Researcher: The feature that catches my eye on this target is a histidine, set on a helix beside two leucines. The target is a GIY-YIG nuclease family protein from the Bacteroidota/Chlorobiota group, and the binder is a nanobody. Here are both chains, numbered sequentially from the first residue shown.

Target sequence: MFSVYILQSESTGTYYVGQTQDVHKRLLRHNAGGSPSTRAARPWTLKYHKEFTTRSEAVKAERYIKRQKSHQFIQKVIEEGLQIVRGSRHPDAIGT

Starting binder sequence: EVQLVESGGGLVQAGGSLRLSCVASGIILSRSMTAWYRQPPGNERDWVATIYKTEIYYADSVKGRFTVSRDNAKNTLYLQMNSLEPEDTATYYCWDAFRGIWGQGTLVTVSS

Backbone model:
């Protein structure tokens, strides 16, 4: 199983988006200081994750969320879940 | 309502020991990722240790001196602090990574 996940920094309020085979182990590593990109903004709260059967799906989901470059979009994913984008014609839509 | 309540802080001489407790309600600690943090007077919060299931990780500054444990029946997280140094003086907090909540903290003062 492969997952896309979203973290929020308690210190800065910023989001981090990633993909992994084990969300809880990855979160533990981020909060233990094992990843330079997230170390300075610790601690991180797990706000969302979604499982996929393939790595390709998880990578596409990660890329799709990142390409929006939108705090508001990430908040909507956290509240409503990541959806197959209805009405979107953009090639970055998940599962297309 | 989710709450974390720390206790067990106090005044101790250098070289001494204390055990802190964090009692949780509204979450099941055995199913969560929980950490100890500390905030020295006038400084930022520093990571101390994290527990998830049976995996426990420690900051280098406390390895070998501090031990984390969890009593699932009491839904309580512990921090056993040994060989305390004046630099360990801080307010100690427990924090839950899945809910993003902090306890109120418990003050530990280590005198030289």
């Amino acid at each position: 199983m492969f997952s896309v996940y979203i973290l929020q920094s308690e210190s800065t309020g910023t989001y981090y988006v990633g993909q992994t085979q084990d969300v809880h182990k990855r979160l533990l590593r981020h909060n233990a200081g094992g990843s330079p990109s997230t170390r300075a903004a610790r601690p991180w709260t797990l706000k969302y994750h979604k499982e996929f059967t393939t790595r390709s799906e998880a990578v596409k989901a990660e890329r799709y969320i990142k390409r929006q470059k939108s705090h508001q979009f990430i908040q909507k994913v956290i509240e409503e879940g990541l959806q197959i984008v209805r009405g979107s014609r953009h090639p970055d839509a998940i599962g297309t | 309502e989710v709450q974390l309540v720390e206790s067990g802080g106090g005044l101790v001489q250098a070289g001494g020991s204390l055990r802190l407790s964090c009692v949780a309600s509204g979450i099941i600690l055995s199913r969560s990722m929980t950490a100890w943090y500390r905030q020295p007077p006038g400084n930022e919060r520093d990571w101390v240790a994290t527990i998830y299931k049976t995996e426990i990780y420690y900051a280098d500054s406390v390895k070998g001196r501090f031990t984390v444990s969890r009593d699932n029946a009491k839904n309580t997280l512990y921090l056993q602090m040994n060989s305390l140094e004046p630099e360990d003086t801080a307010t100690y907090y427990c924090w839950d990574a899945f809910r993003g909540i902090w306890g109120q903290g418990t003050l530990v003062t280590v005198s030289s």

Researcher: What does the binder set against that histidine?

Modeller: The histidine is the target's H24, and its neighbours are the target's L27 and L28. In the modelled complex, binder residue Y52 in CDR2 hydrogen-bonds to H24, while M33 in CDR1 and F98 in CDR3 pack nearby. T50, E55 and Y57, all in CDR2, lie against L28, and framework residue W47 covers the target's A32. On the other side, W95 in CDR3 reaches the target's E10, N31, P43, W44 and T45, and framework residues Y37 and W102 rest on P43. The backbone of A97 in CDR3 pairs with the backbone of the target's L46. Bear in mind that the structures are models, and that every effect on binding we discuss comes from a computed interface score, not from an experiment.

Researcher: Start with F98->R. In the starting design, F98 sits in CDR3 against the target's H24 and L27. Does this mutant outperform the starting design?

Modeller: No, it underperforms, with a large predicted loss. The model no longer settles on a trustworthy placement for R98. A likely reason is that a long, charged side chain is a poor replacement for an aromatic ring beside a leucine.

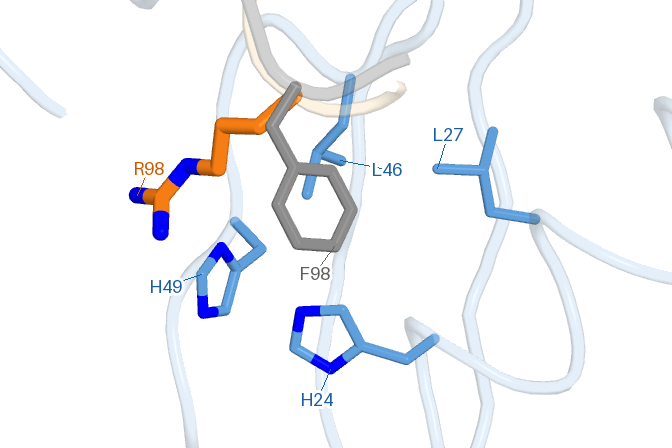
Binder mutation F98->R near the target's H24, L27, L46 and H49, with the old side chain in gray, the new one in orange and the target's residues in blue. These views use one predicted model apiece and draw its polar contacts as dashes; only those that persist from model to model count as bonds in the text.

Researcher: The next mutant is Y57->M/F98->P, again on the starting design. Y57, in CDR2, packs against the target's L28, and F98 is where we left it. Good or bad for binding?

Modeller: Bad, and by a wide margin in the prediction. Neither M57 nor P98 has a reliable modelled position. Proline lacks the aromatic ring of phenylalanine, which may contribute, but the pair can't tell us how much each mutation matters.

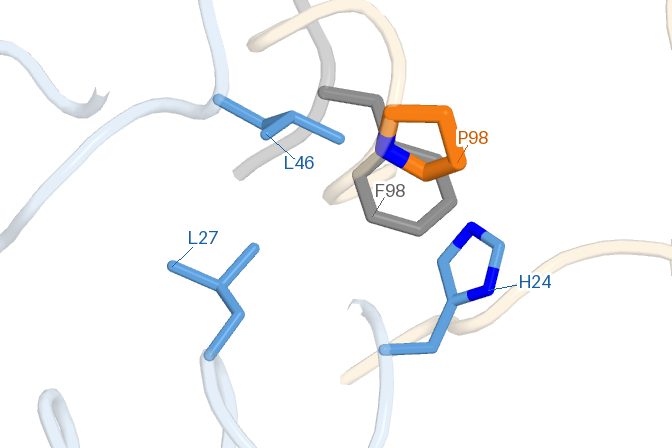
Binder mutation F98->P near the target's H24, L27 and L46.

Researcher: Now F98->N/G100->D. F98 still covers H24 and L27, while G100, further along CDR3, only grazes the target's E10 and T45. Does this mutant bind more tightly than the working design, which is still the starting one?

Modeller: No, predicted binding is much weaker. The contacts of N98 and D100 can't be read with confidence. Asparagine is smaller and more polar than phenylalanine, and aspartate brings a negative charge close to the acidic E10. Either could hurt, and this mutant doesn't separate them.

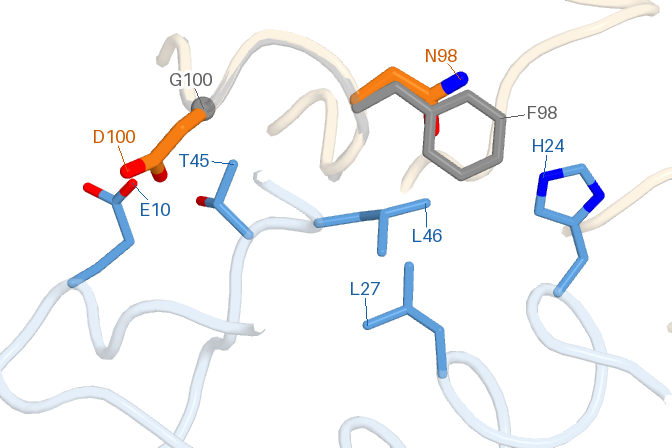
Binder mutations F98->N/G100->D, laid onto the earlier design's pose, near the target's E10, H24, L27, T45 and L46.

Researcher: Take Y57->I by itself. The tyrosine's partner is the target's L28. In which direction does the mutation push binding?

Modeller: Upward, by a clear step in the prediction, so Y57->I is carried into the working design. I57 still packs on L28. The contact is the same on paper, but a purely greasy side chain may suit a leucine better than a tyrosine with its polar hydroxyl.

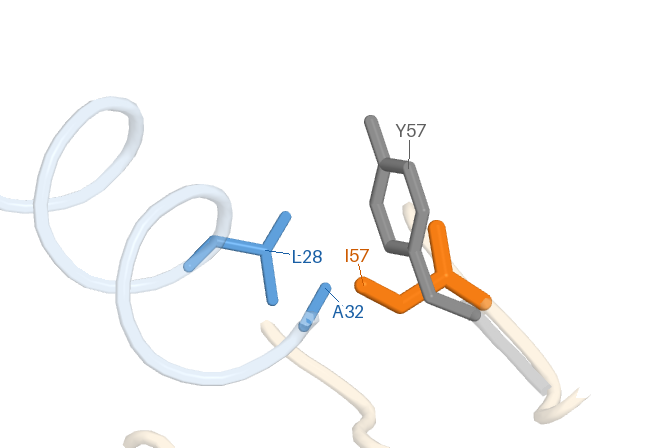
Binder mutation Y57->I near the target's L28 and A32.

Researcher: With I57 in place, consider F98->N alone. The phenylalanine is still packed on H24 and L27. Is it correct to say this mutant beats the working design?

Modeller: Incorrect; it is predicted to do far worse. N98 has no dependable placement against the target. Here the asparagine stands alone, so this substitution is enough to cause a large predicted loss without any change at G100. A small polar group probably can't replace the ring's greasy surface.

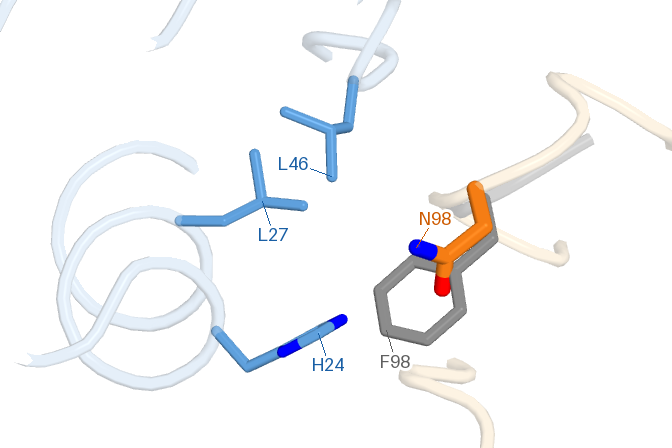
Binder mutation F98->N near the target's H24, L27 and L46.

Researcher: One position along in CDR3 is R99, which has only a marginal contact with the target's T45. Is R99->N good or bad for binding?

Modeller: Neither; the prediction is about level, and the working design keeps R99. N99 makes the same marginal contact with T45. With so little touching the target on either side of the swap, a small effect is unsurprising.

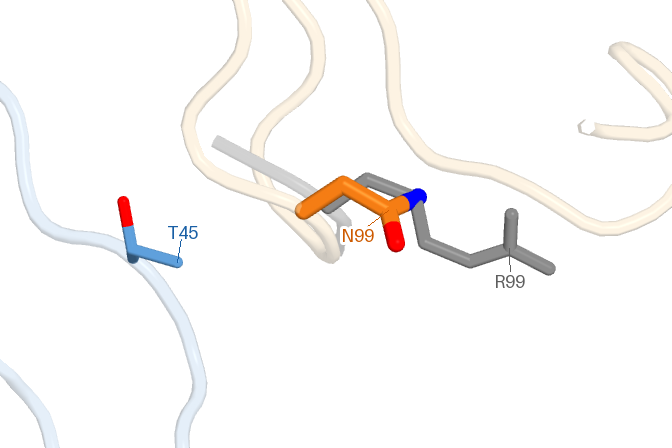
Binder mutation R99->N near the target's T45.

Researcher: And R99->T, at the same place, with the same slight brush against T45? Does that mutant bind more tightly than the working design?

Modeller: Yes, it is predicted to bind more tightly, a plain gain, and T99 joins the working design. The contacts don't explain it, because T99 touches T45 as lightly as R99 did. Losing the positive charge can't be the whole story either, since asparagine loses it too.

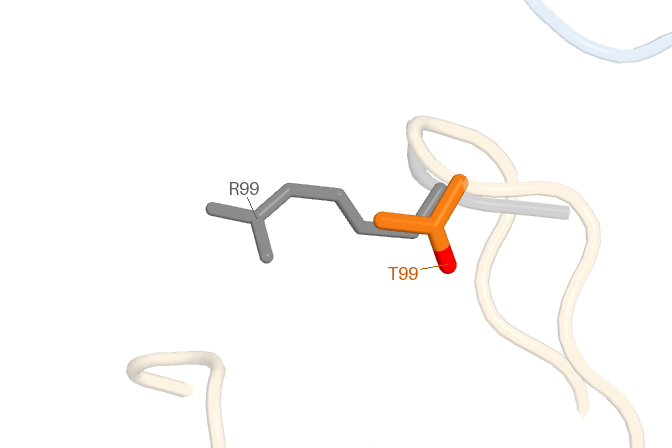
Binder mutation R99->T, with no target residue close enough to be drawn.

Researcher: Back to F98, which in the present working design packs on H24, L27 and also L46. Which way does F98->Y push binding?

Modeller: Nowhere much; predicted binding stays put, so F98 remains. Y98 keeps all three packing contacts and adds a hydrogen bond to H24, but Y52 loses its own hydrogen bond to that histidine. One polar contact seems to be traded for another, which would fit the flat result.

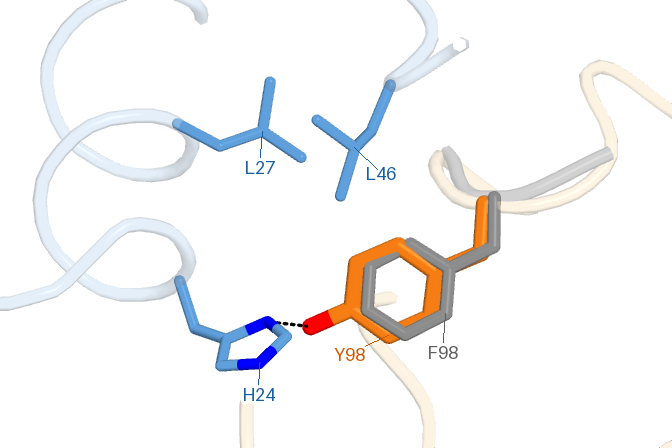
Binder mutation F98->Y near the target's H24, L27 and L46.

Researcher: Next is Y52->G/I57->V, both in CDR2. Y52 hydrogen-bonds to H24 and packs on H24 and L28; I57 packs on L28. Does the mutant outperform the working design?

Modeller: It doesn't; it is predicted to underperform, though not as drastically as the asparagine at 98. G52 retains only a faint contact with L28, and the hydrogen bond to H24 is gone. V57 packs on L28 and A32, K53 gains packing on H24, and W95 loses its packing on T45. Glycine has no side chain to offer the histidine, which is a plausible cause, but the two mutations were not separated.

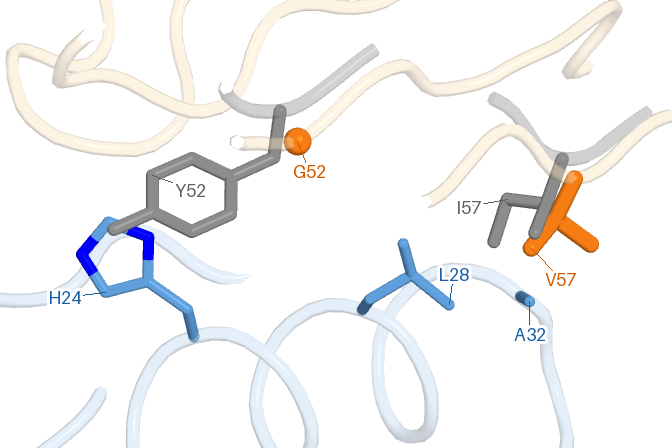
Binder mutations Y52->G/I57->V near the target's H24, L28 and A32.

Researcher: So Y52 and I57 stay. What about F98->G, at the residue packed on H24, L27 and L46? Good or bad?

Modeller: Bad, with a large predicted drop. The modelled position of G98 can't be trusted. The simplest inference is that glycine leaves nothing to fill the space where the aromatic ring sat.

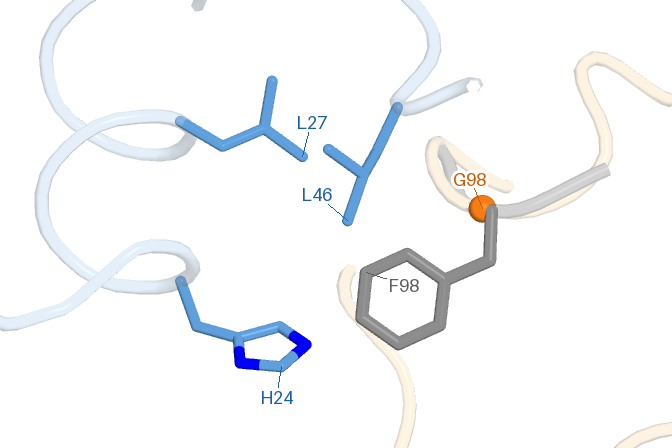
Binder mutation F98->G near the target's H24, L27 and L46.

Researcher: Then K53->E/F98->Y. K53, in CDR2, has no steady contact with the target, and F98 has its usual three partners. Is binding tighter than in the working design?

Modeller: No, it is essentially unchanged in the prediction, and neither mutation is kept. E53 also lacks a steady contact. Y98 again hydrogen-bonds to H24 while Y52 gives its bond up, and I57 gains packing on A32. As with the tyrosine alone, the exchange of hydrogen bonds may leave little net change.

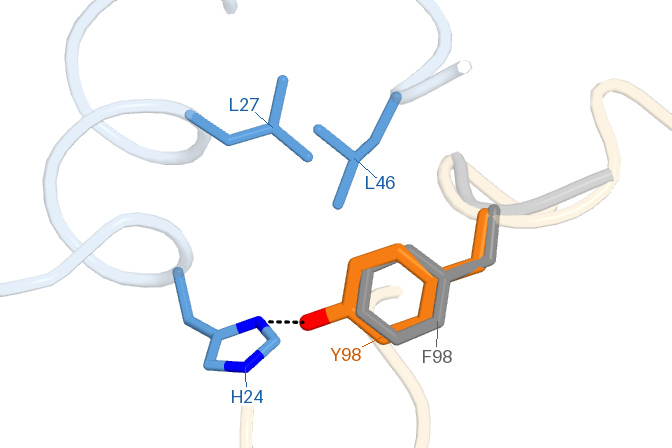
Binder mutation F98->Y, from the mutant K53->E/F98->Y, near the target's H24, L27 and L46.

Researcher: I28 is in CDR1 and makes no steady contact with the target. In which direction does I28->T move things?

Modeller: In neither; predicted binding holds level and I28 stays. T28 has no steady contact either, so a side chain away from the interface has probably been swapped for another with little consequence.

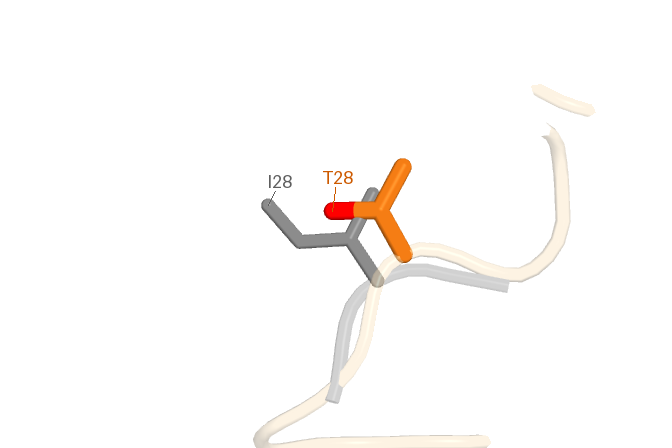
Binder mutation I28->T, with no target residue close enough to be drawn.

Researcher: Consider T34->I/K53->E. T34 is in CDR1, K53 in CDR2, and neither steadily touches the target. Would it be right to say this mutant outperforms the working design?

Modeller: Right, it is predicted to outperform it by a plain margin, and both mutations are carried forward. Yet I34 and E53 make no steady contact with the target, so the contacts don't account for the gain. An indirect effect within the binder is possible, but nothing in the modelled contacts shows one, and credit can't be divided between the two.

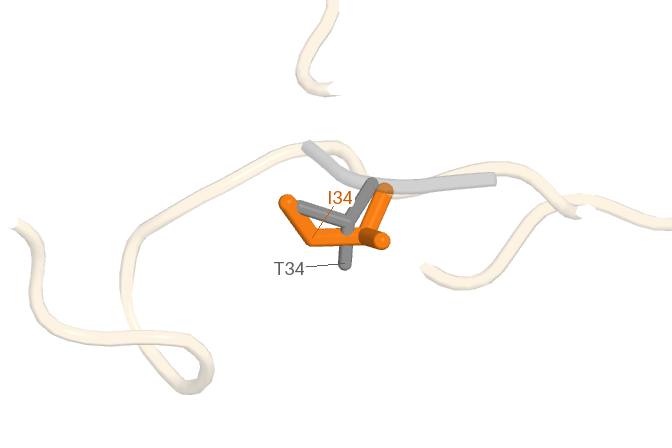
Binder mutation T34->I, with no target residue close enough to be drawn.

Researcher: Now T54->D/I57->E in CDR2. T54 has no steady target contact, and I57 packs on L28. Good or bad for binding?

Modeller: Bad, and heavily so in the prediction. D54 still has no steady contact, while E57 does remain against L28. A charged group is a poor match for a greasy leucine, which may explain part of the loss, although D54 came along with it.

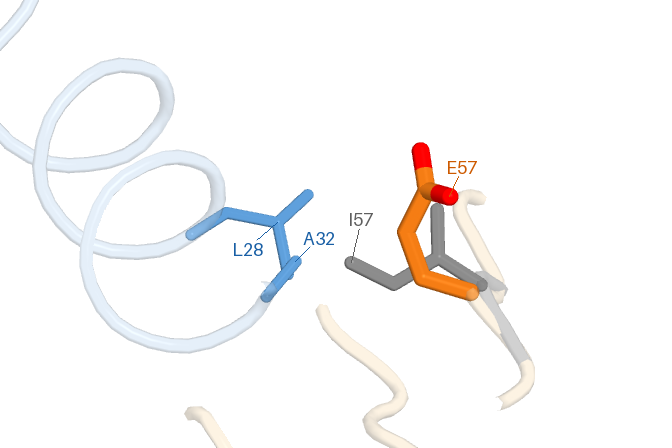
Binder mutation I57->E near the target's L28 and A32.

Researcher: The next mutant is I57->G/G100->R. I57 has its contact with L28, and G100 just skims E10 and T45. Does it bind more tightly than the working design?

Modeller: No, the model expects much weaker binding. It gives no dependable position for G57 or R100. Glycine removes the greasy side chain facing L28, and arginine adds bulk where there was none; either or both could be responsible.

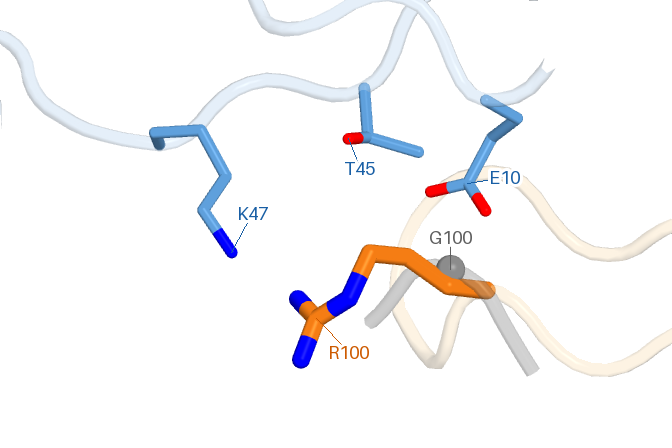
Binder mutation G100->R near the target's E10, T45 and K47.

Researcher: And I57->L, at the same residue packed on L28? Which way does binding go?

Modeller: It stays where it is, by prediction, so I57 is retained. L57 packs on L28 just as the isoleucine does. The two side chains are similar in size and equally greasy, which fits the result.

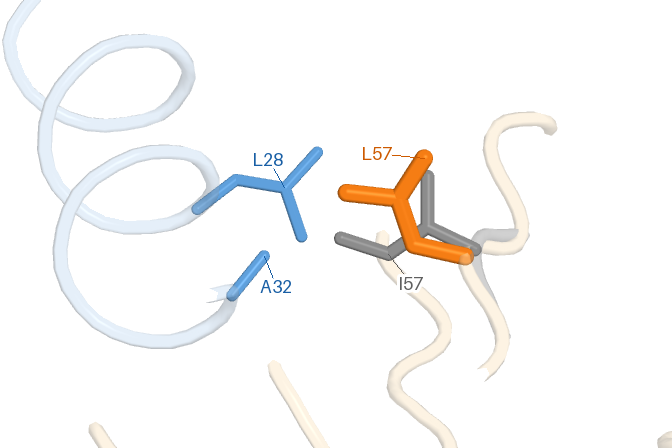
Binder mutation I57->L near the target's L28 and A32.

Researcher: Let's turn to E55->W/W95->Y. E55, in CDR2, packs on L28. W95, in CDR3, packs on E10, P43, W44 and T45. Does this mutant do better than the working design?

Modeller: No, it does far worse in the prediction. Neither W55 nor Y95 can be placed with confidence. Tyrosine is aromatic but smaller than tryptophan, so it may cover less of that broad patch; the new tryptophan at 55 could equally be at fault.

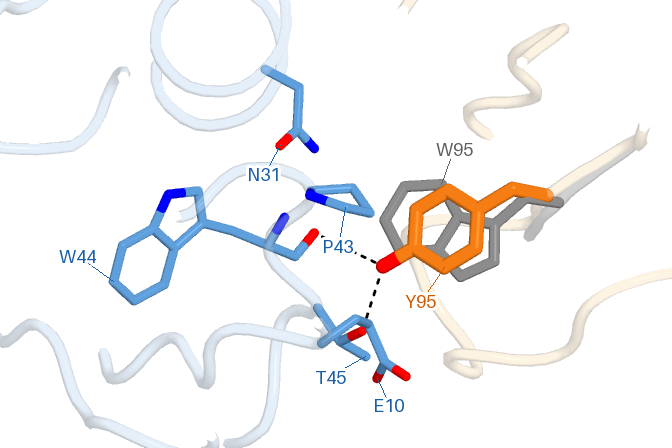
Binder mutation W95->Y near the target's E10, N31, P43, W44 and T45.

Researcher: Then A97->L/T99->R, both in CDR3. The backbone of A97 hydrogen-bonds with the backbone of L46, and T99 grazes T45. Good or bad?

Modeller: Bad, by a large predicted margin. The contacts of L97 and R99 are both uncertain. Arginine at 99 was tolerated in earlier working designs, so the bulkier leucine at 97 is the stronger suspect, though the pair doesn't prove it.

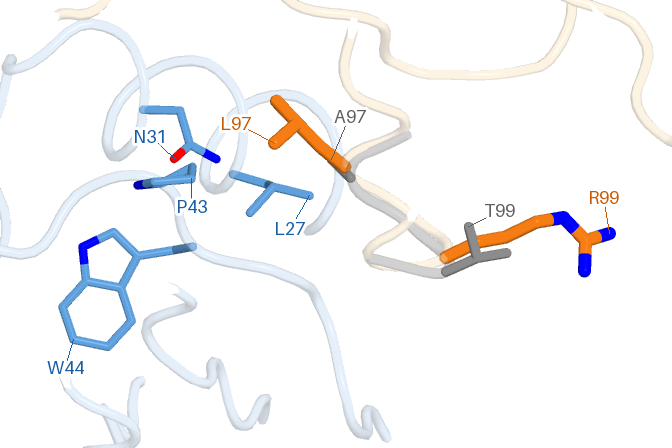
Binder mutations A97->L/T99->R near the target's L27, N31, P43 and W44.

Researcher: What about W95->E alone, where the tryptophan packs on E10, P43, W44 and T45? Is binding tighter than in the working design?

Modeller: No, it is predicted to be far weaker, and W95 stays. E95 has no reliable pose. The mutation swaps a large aromatic surface for a negative charge near the acidic E10, a likely double cost.

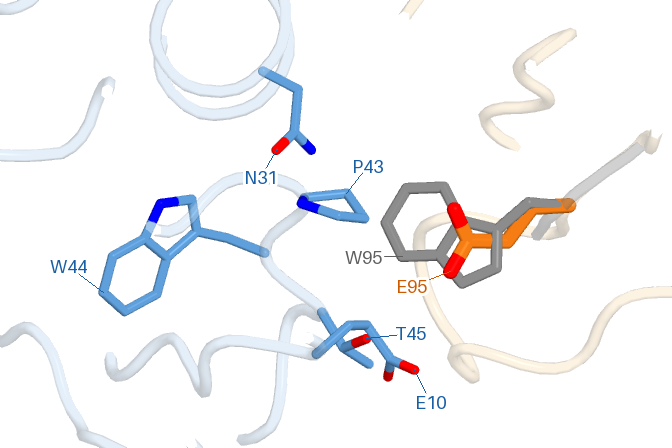
Binder mutation W95->E, laid onto the earlier design's pose, near the target's E10, N31, P43, W44 and T45.

Researcher: Where does that leave the working design?

Modeller: The best design is the one carrying Y57->I, R99->T, T34->I and K53->E. It is predicted to bind far better than the starting design, and its modelled interface is moderately confident.

Final binder sequence: EVQLVESGGGLVQAGGSLRLSCVASGIILSRSMIAWYRQPPGNERDWVATIYETEIIYADSVKGRFTVSRDNAKNTLYLQMNSLEPEDTATYYCWDAFTGIWGQGTLVTVSS

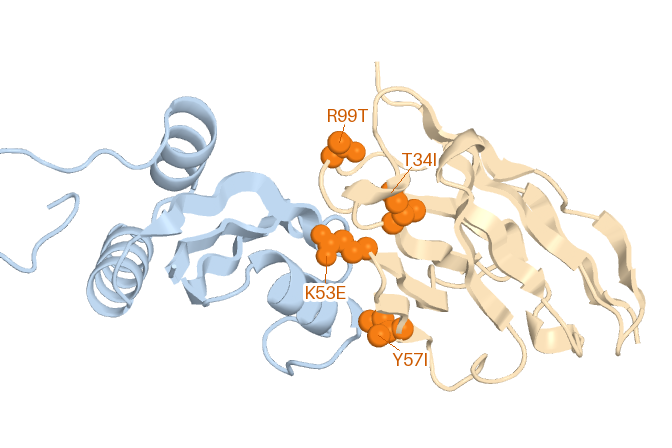
The whole final complex, with the target in pale blue, the binder in pale orange and the side chains that differ from the start as orange spheres.

Researcher: So what does this target want from a binder?

Modeller: The predictions favor an aromatic side chain at 98, against H24, L27 and L46. Phenylalanine and tyrosine score alike, while arginine, asparagine and glycine each fail badly on their own. At 95 they favor keeping tryptophan over E10, P43, W44 and T45. Glutamate alone is very costly there; tyrosine was seen only alongside a change at 55.

Researcher: And around L28?

Modeller: At 57, a medium-sized greasy side chain: isoleucine improves on tyrosine, and leucine matches isoleucine. Glutamate, glycine, methionine and valine all appeared in losing pairs, so they are cautions, not verdicts. Keeping Y52 for its hydrogen bond to H24 also looks sensible, with the same doubt. So does a small residue at 97, where the backbone pairs with L46, and glycine at 100.

Researcher: What about positions that hardly touch the target?

Modeller: They can still matter. Threonine at 99 is favored over arginine and asparagine, and the I34 and E53 pair helps, all without a contact to explain it. Position 28 accepts threonine with no real change. The short version is to protect the greasy and aromatic contacts first, keep charge out of them, and then explore the edges.